# Varying a minibinder against a SopA family protein

The target is a SopA family protein from Enterobacteriaceae.

Target sequence: MLREVSISNDTISVKFYRNEKIECACNFLMDKDAQGYIDLSDFDLINCHFKGDVISKVSFLSSNLQHVTFECKEIENCNFTKATVDNVIFKCRRLHNVIFLKTSGECVDFSQNILDTVDFSQSQLGHSNLYERIPFARHPLF

Starting binder sequence: PSQKEIAEELVARLSVLGVLTTVIYDDDGRIRSLPPNPKPPPGTTQKEVYRRAMEIIDEVIENN

Co-folded model of the target and the binder:
Amino acid sequence: MLREVSISNDTISVKFYRNEKIECACNFLMDKDAQGYIDLSDFDLINCHFKGDVISKVSFLSSNLQHVTFECKEIENCNFTKATVDNVIFKCRRLHNVIFLKTSGECVDFSQNILDTVDFSQSQLGHSNLYERIPFARHPLF
Amino acid sequence: PSQKEIAEELVARLSVLGVLTTVIYDDDGRIRSLPPNPKPPPGTTQKEVYRRAMEIIDEVIENN
Repeated sequence: MLREVSISNDTISVKFYRNEKIECACNFLMDKDAQGYIDLSDFDLINCHFKGDVISKVSFLSSNLQHVTFECKEIENCNFTKATVDNVIFKCRRLHNVIFLKTSGECVDFSQNILDTVDFSQSQLGHSNLYERIPFARHPLF
Repeated sequence: PSQKEIAEELVARLSVLGVLTTVIYDDDGRIRSLPPNPKPPPGTTQKEVYRRAMEIIDEVIENN
């Protein structure tokens, strides 16, 4: 089942398709965390396809993002602390002010992204495209 | 069950949560639930509403 997710202000819109003949759309008005971020923490978001222009001020704290695609222009002011990001695709131009503190995952390719103010502290991003030959812990990136 | 029956079950079960905006099925028609932004029941969070909606969708769509 395809799950297309779009974020507009504090609303998450999710579309579901069954055999291309049933489309279901739901809207959720999400809470904000203590820092005013849209609270997507502790969520199971496996196989979600995020679409939008700019994904901004979202907390994915401790969320399962395995096989997620972010298809957007830019990701900014987002928190992936302790998230699981195995096979995540960042189909976007730029990541700006993004935190991957203690984030874990394999096969995450940042080679096509502009990374601007991105924190990889204590992350375990093994077998990533840029990091397979140069593990993150040995080569502070950027 | 038919695609219409699946869609009608989605409408019935998801409408209780107040999150459903659209259900479309095949060329024979579409169903729309249109109340924008209903509030969840008192004492529930949008995270709980999201999780419950996903459970309903999995039960109705993936099990049929």

All structures and binding outcomes here are computational predictions, and none has been measured.

## 1. K47M

Binder K47, in helix 2, forms a salt bridge with target D39, hydrogen-bonds to S41 and lies against F43. Think of K47M as a predicted downgrade to binding. The candidate cannot be placed reliably on the target, so the cause is unclear. The starting design remains the parent sequence, the best so far, on which the next change is made.

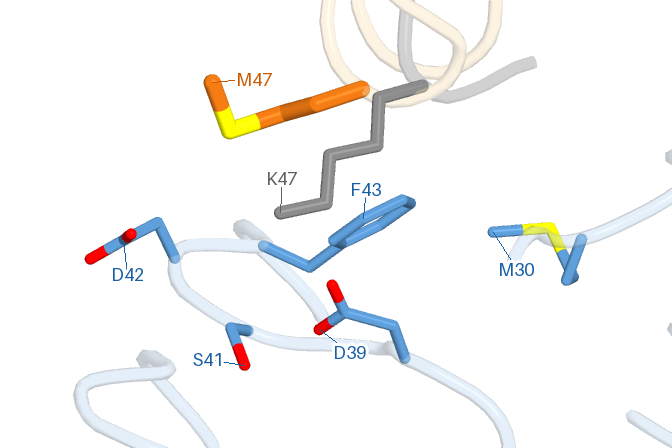
K47M, with the old side chain in gray, the new one in orange and target residues, including D39, S41 and F43, in blue. Each close-up shows one of several predicted models, with close polar atoms joined by dashes; the text follows the consensus of the predictions, so the two can differ.

## 2. I57M/E62R

In binder helix 2, I57 touches target M1 and F16, and E62 touches target M1. Following I57M/E62R, the binder is expected to bind less tightly. No dependable complex emerges, so neither change can be singled out. Both are dropped.

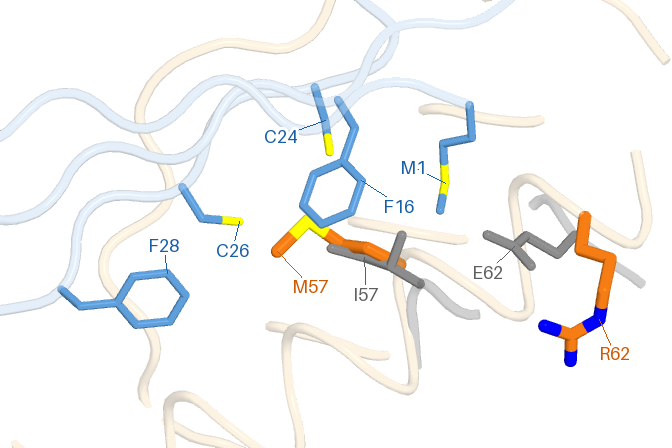
I57M/E62R, with target M1, F16 and C24.

## 3. A53L

Binder A53, in helix 2, rests against target F28. With A53L, predicted binding deteriorates relative to the parent sequence. The binding geometry is uncertain, but leucine may be too bulky this close to the aromatic ring. Alanine stays.

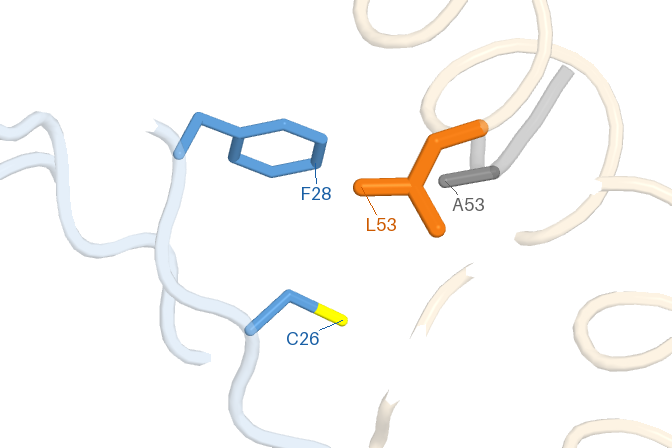
A53L, with target C26 and F28.

## 4. L20Y/N64W

Both positions lie in binder loops. L20 grazes target C24, A25 and C26, while the backbone of binder N64 hydrogen-bonds to target R18. Evaluated computationally, L20Y/N64W hurts binding. There is no trustworthy structure to show which aromatic side chain is responsible, and neither is kept.

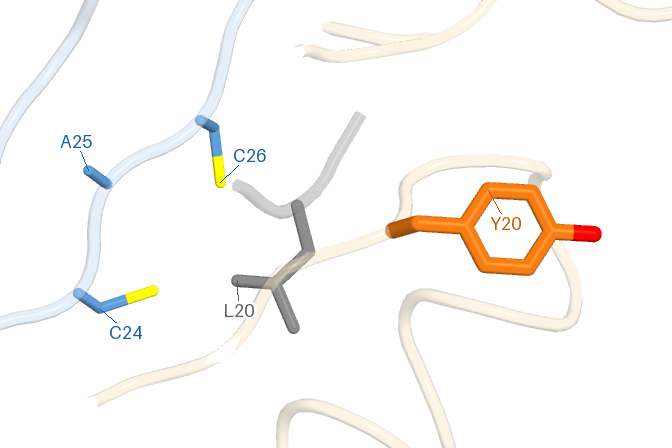
L20Y laid onto the parent's pose, with target C24, A25 and C26.

## 5. T21I

Binder T21, in strand 1, hydrogen-bonds to the backbone of target A25 through both its backbone and its side chain, and touches target N27. Relative to the parent sequence, T21I is predicted to bind worse and is set aside. Its placement is unresolved, though losing the threonine hydroxyl is a plausible cost.

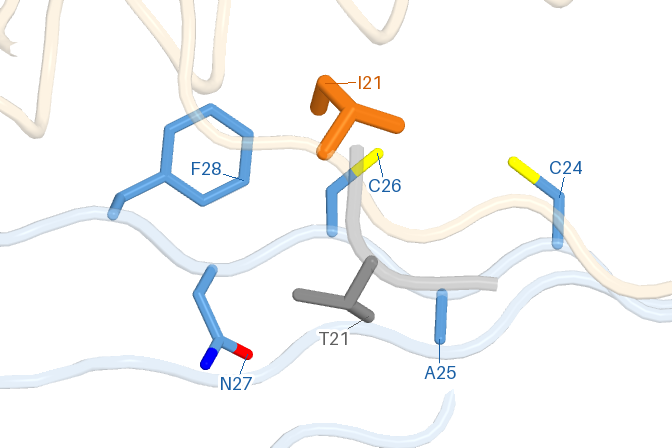
T21I laid onto the parent's pose, with target A25, C26 and N27.

## 6. Y50M

Binder Y50, in helix 2, contacts target F28, F43 and L45. Think of Y50M as a predicted upgrade to binding. Methionine retains target F28 and F43 and reaches I12, M30 and L40, suggesting that a flexible nonpolar chain fits this hydrophobic patch better than a rigid ring. Although a few contacts elsewhere on helix 2 are lost, this candidate becomes the parent sequence.

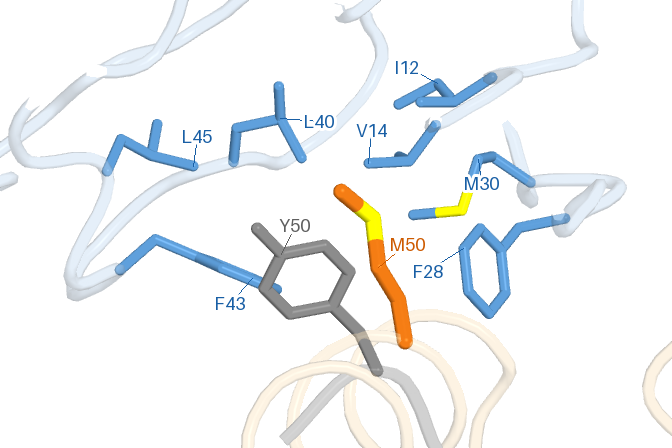
Y50M, with target I12, F28, M30, L40, F43 and L45.

## 7. L14Q/A53Q

Binder L14, in helix 1, only brushes target C24 and C26, while binder A53 meets target F28. Following L14Q/A53Q, the binder is expected to hold the target less tightly. Q53 still touches target F28, but Q14 has no lasting contact, and binder T22 loses its backbone bond to target A25. Either polar amide may be a poor match for nonpolar surroundings, and both are dropped.

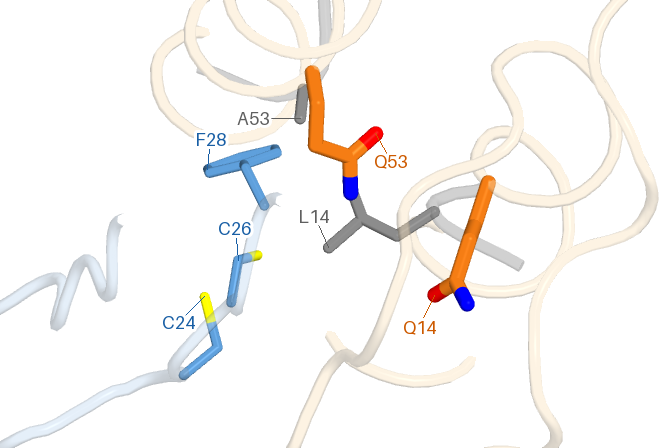
L14Q/A53Q, with target C24, C26 and F28.

## 8. M50Q

Binder M50 sits among target I12, F28, M30, L40 and F43. With M50Q, computed binding deteriorates sharply. Glutamine hydrogen-bonds to the backbone of target L29 but keeps only F28 of the former partners. Because the two side chains are similar in length, the loss probably reflects polarity in a hydrophobic patch. Methionine stays.

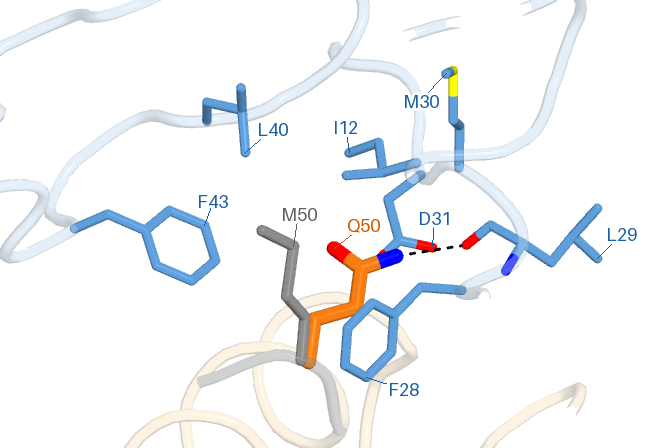
M50Q, with target I12, F28, L29, M30, L40 and F43.

## 9. D26R

Binder D26, in a loop, shares a backbone hydrogen bond with target K21. In the computed evaluation, D26R neither helps nor hurts binding appreciably. Arginine makes the same bond, and a contact through the backbone is presumably insensitive to the reversed charge. The parent sequence keeps D26.

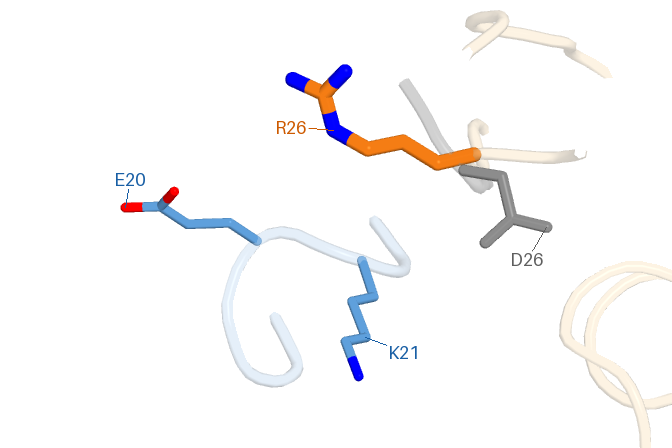
D26R, with target E20 and K21.

## 10. L10R

Binder L10, in helix 1, lies against target C24. Relative to the parent sequence, L10R is predicted to bind worse. Arginine instead forms a salt bridge with target E23, whose backbone bond to binder I24 disappears. The new charge pair apparently does not repay the lost nonpolar packing, and leucine is retained.

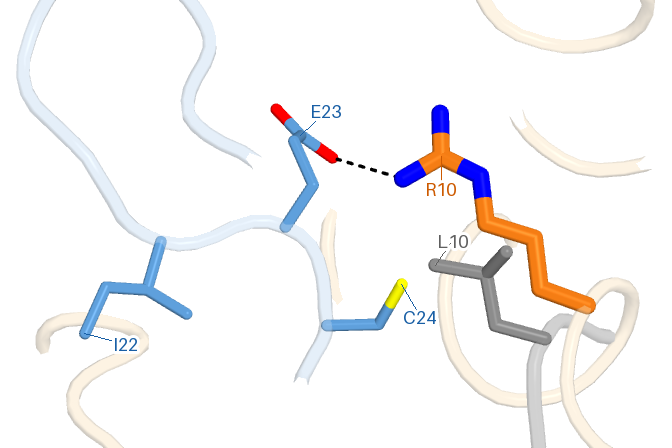
L10R, with target I22, E23 and C24.

## 11. M54V

Binder M54, in helix 2, touches target F16 and F43. Think of M54V as an upgrade to modelled binding. Valine contacts target R3 and F16, and its compact shape may let the helix settle more comfortably. Elsewhere, binder L20 gains contact with target N27 and L29, while binder T22 and I24 lose backbone bonds, so the contacts give no simple explanation. M54V joins the parent sequence.

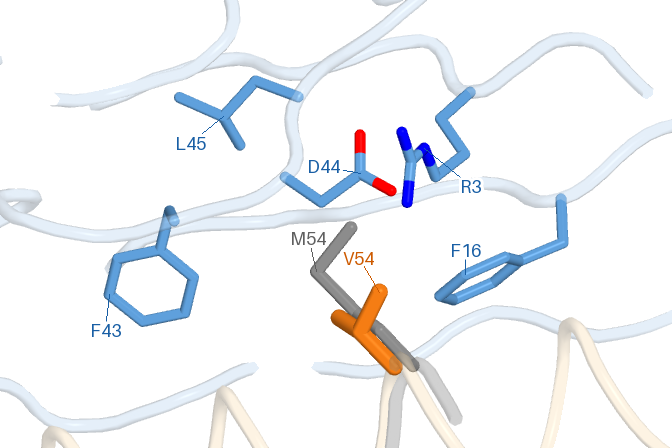
M54V, with target R3, F16 and F43.

## 12. Y25R

Binder Y25, in strand 1, lies across target I22, E23 and C24 and pairs with the E23 backbone. Following Y25R, the binder is predicted to bind less tightly. Arginine keeps the pairing, adds a salt bridge to target E23 and bonds to the I22 backbone, but gives up packing against I22 and C24. The ring's broad surface seems more valuable, and tyrosine stays.

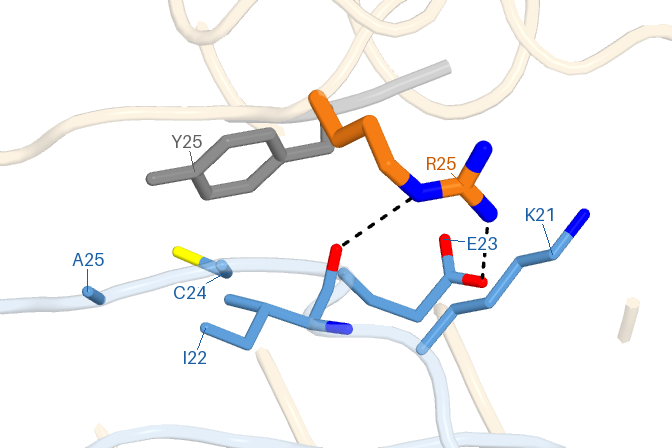
Y25R, with target I22, E23 and C24.

## 13. K47D

Binder K47 still engages target D39, S41 and F43. With K47D, predicted binding deteriorates greatly, and the change is discarded. No reliable complex is available to inspect, but repulsion between the new aspartate and target D39 is a likely contributor.

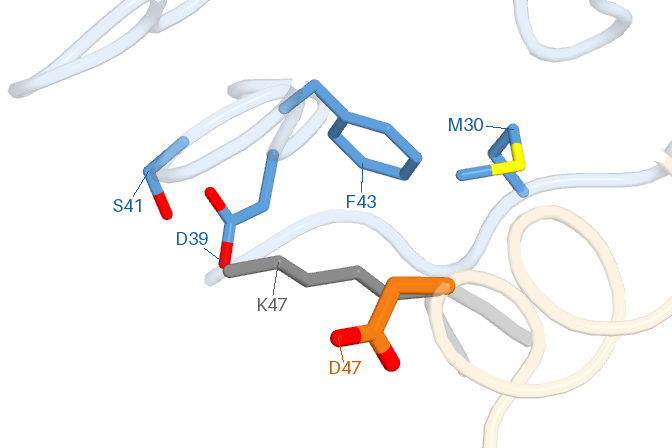
K47D, with target D39, S41 and F43.

## 14. L20E/I61L

Binder loop residue L20 now pairs with the backbone of target N27 and touches N27 and L29. Binder I61, in helix 2, contacts target M1, R18 and E23, and its backbone bonds to R18. Evaluated computationally, L20E/I61L helps binding, and the pair enters the parent sequence.

Binder E20 keeps the contacts with target N27, while L61 lies against target M1 and I22. Binder T22 regains its backbone bond to target A25, and binder L10 and V23 meet target C24, although binder T21 loses its bonds to target N27. Better nonpolar packing may explain the gain, but neither change can be credited alone.

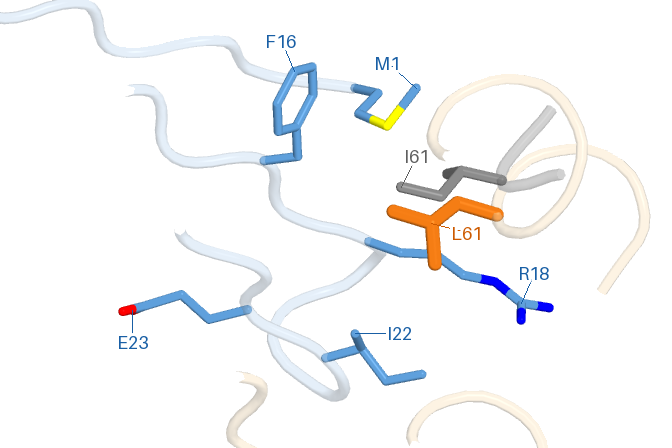
I61L, with target M1, R18, I22 and E23.

## 15. Q3M/R30G

Binder Q3, in helix 1, touches target K21 and I22, while binder R30, in strand 2, has no persistent target contact. Relative to the parent sequence, Q3M/R30G is expected to bind worse. M3 keeps only target K21, G30 remains without a stable partner, and binder D58 loses its salt bridge to target R3. Lost contacts or a strand loosened by glycine could be responsible. Neither change is kept.

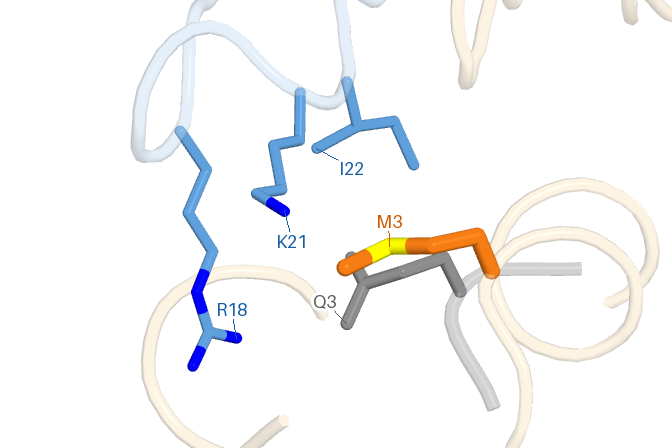
Q3M, with target R18, K21 and I22.

## 16. V19S

Binder V19, in the loop before strand 1, nestles against target C26 and F28. Think of V19S as a large predicted downgrade to binding. Serine holds no lasting contact, and binder E20 and T22 lose their backbone bonds to target N27 and A25. Valine, which is retained, probably anchors the neighboring strand pairing.

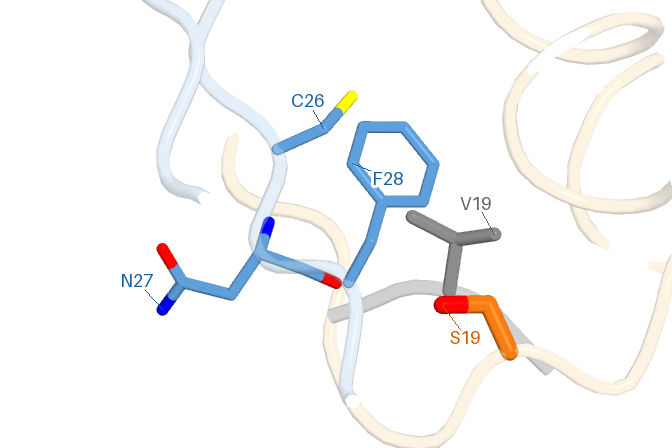
V19S, with target C26, N27 and F28.

## 17. K47A

Binder K47 makes polar contacts with target D39 and S41 and leans on F43. Following K47A, the binder is expected to bind about as tightly as the parent sequence, which stays unchanged. Alanine keeps target F43, while binder Q46 and R51 gain hydrogen bonds to target D31 and S41, respectively, perhaps compensating. The salt bridge thus appears dispensable here, and its loss alone is unlikely to explain K47M in the earlier parent.

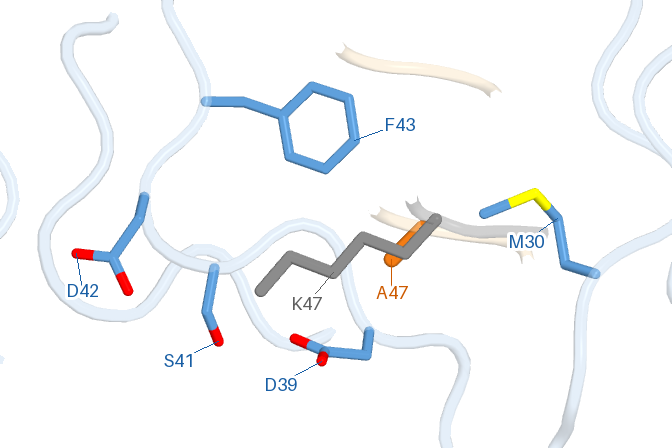
K47A, with target D39, S41 and F43.

## 18. D26E/I57L

Binder D26 pairs with the backbone of target K21, and binder I57 now touches target F16 and C24. With D26E/I57L, modelled binding deteriorates. Both new residues preserve those contacts, and binder V49 gains one with target F28, so the contacts do not explain the decline. The pair is dropped.

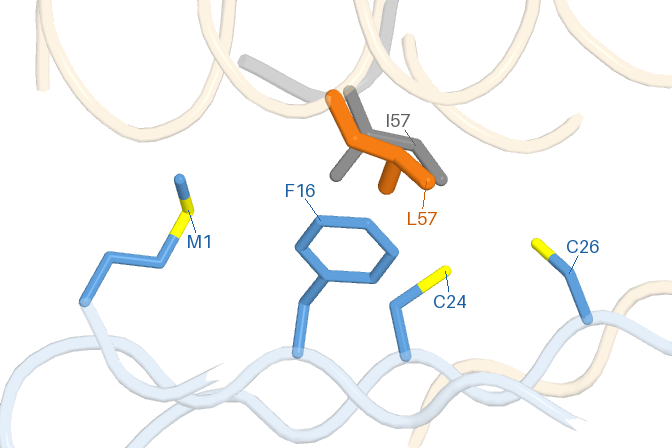
I57L, with target F16 and C24.

## 19. R32V/I57V

Binder R32, in strand 2, has no stable target partner, while binder I57 rests on target F16 and C24. In the computed evaluation, R32V/I57V hurts binding severely. V32 gains no lasting contact and V57 keeps the same partners, but the binder shifts: its L10 leaves target C24, and its V19 leaves target C26 and F28. Either change might cause this displacement, and neither is carried forward.

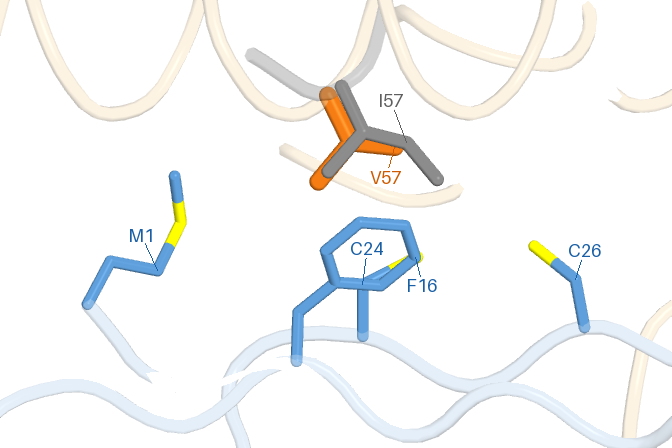
I57V, with target F16, C24 and C26.

## The resulting design and what the target wants

Candidate 14 is the best overall. It carries L20E/Y50M/M54V/I61L and is predicted to bind far better than the starting design, with a confidently modelled interface.

Final binder sequence: PSQKEIAEELVARLSVLGVETTVIYDDDGRIRSLPPNPKPPPGTTQKEVMRRAVEIIDEVLENN

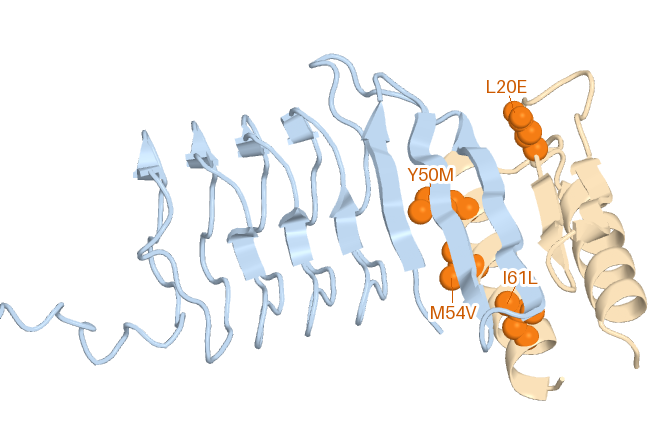
The final complex, with the target in pale blue, the binder in pale orange and side chains that differ from the start as orange spheres.

The predictions favor a binder that pairs its backbone with the target strand from K21 to N27, here through binder positions 20, 22, 24 and 26. Around this pairing, they favor nonpolar side chains at binder positions 10 and 19, threonine at 21 and an aromatic ring at 25. Position 26 tolerates either charge.

On binder helix 2, they favor flexible, nonpolar methionine at 50 for the patch around target F28 and F43, small alanine at 53 and compact valine at 54 beside target F16. Isoleucine at 57 and leucine at 61 extend this face, although they, like glutamate at 20, are supported only by paired changes. Binder D58 adds a salt bridge to target R3, and binder position 47 accepts lysine or alanine.

The predictions most strongly disfavor polar replacements for binder V19 and M50, aspartate at 47 and the R32V/I57V pair. They also argue against methionine at 47, extra bulk at 53, and trading the packing at 10 or 25 for a salt bridge to target E23.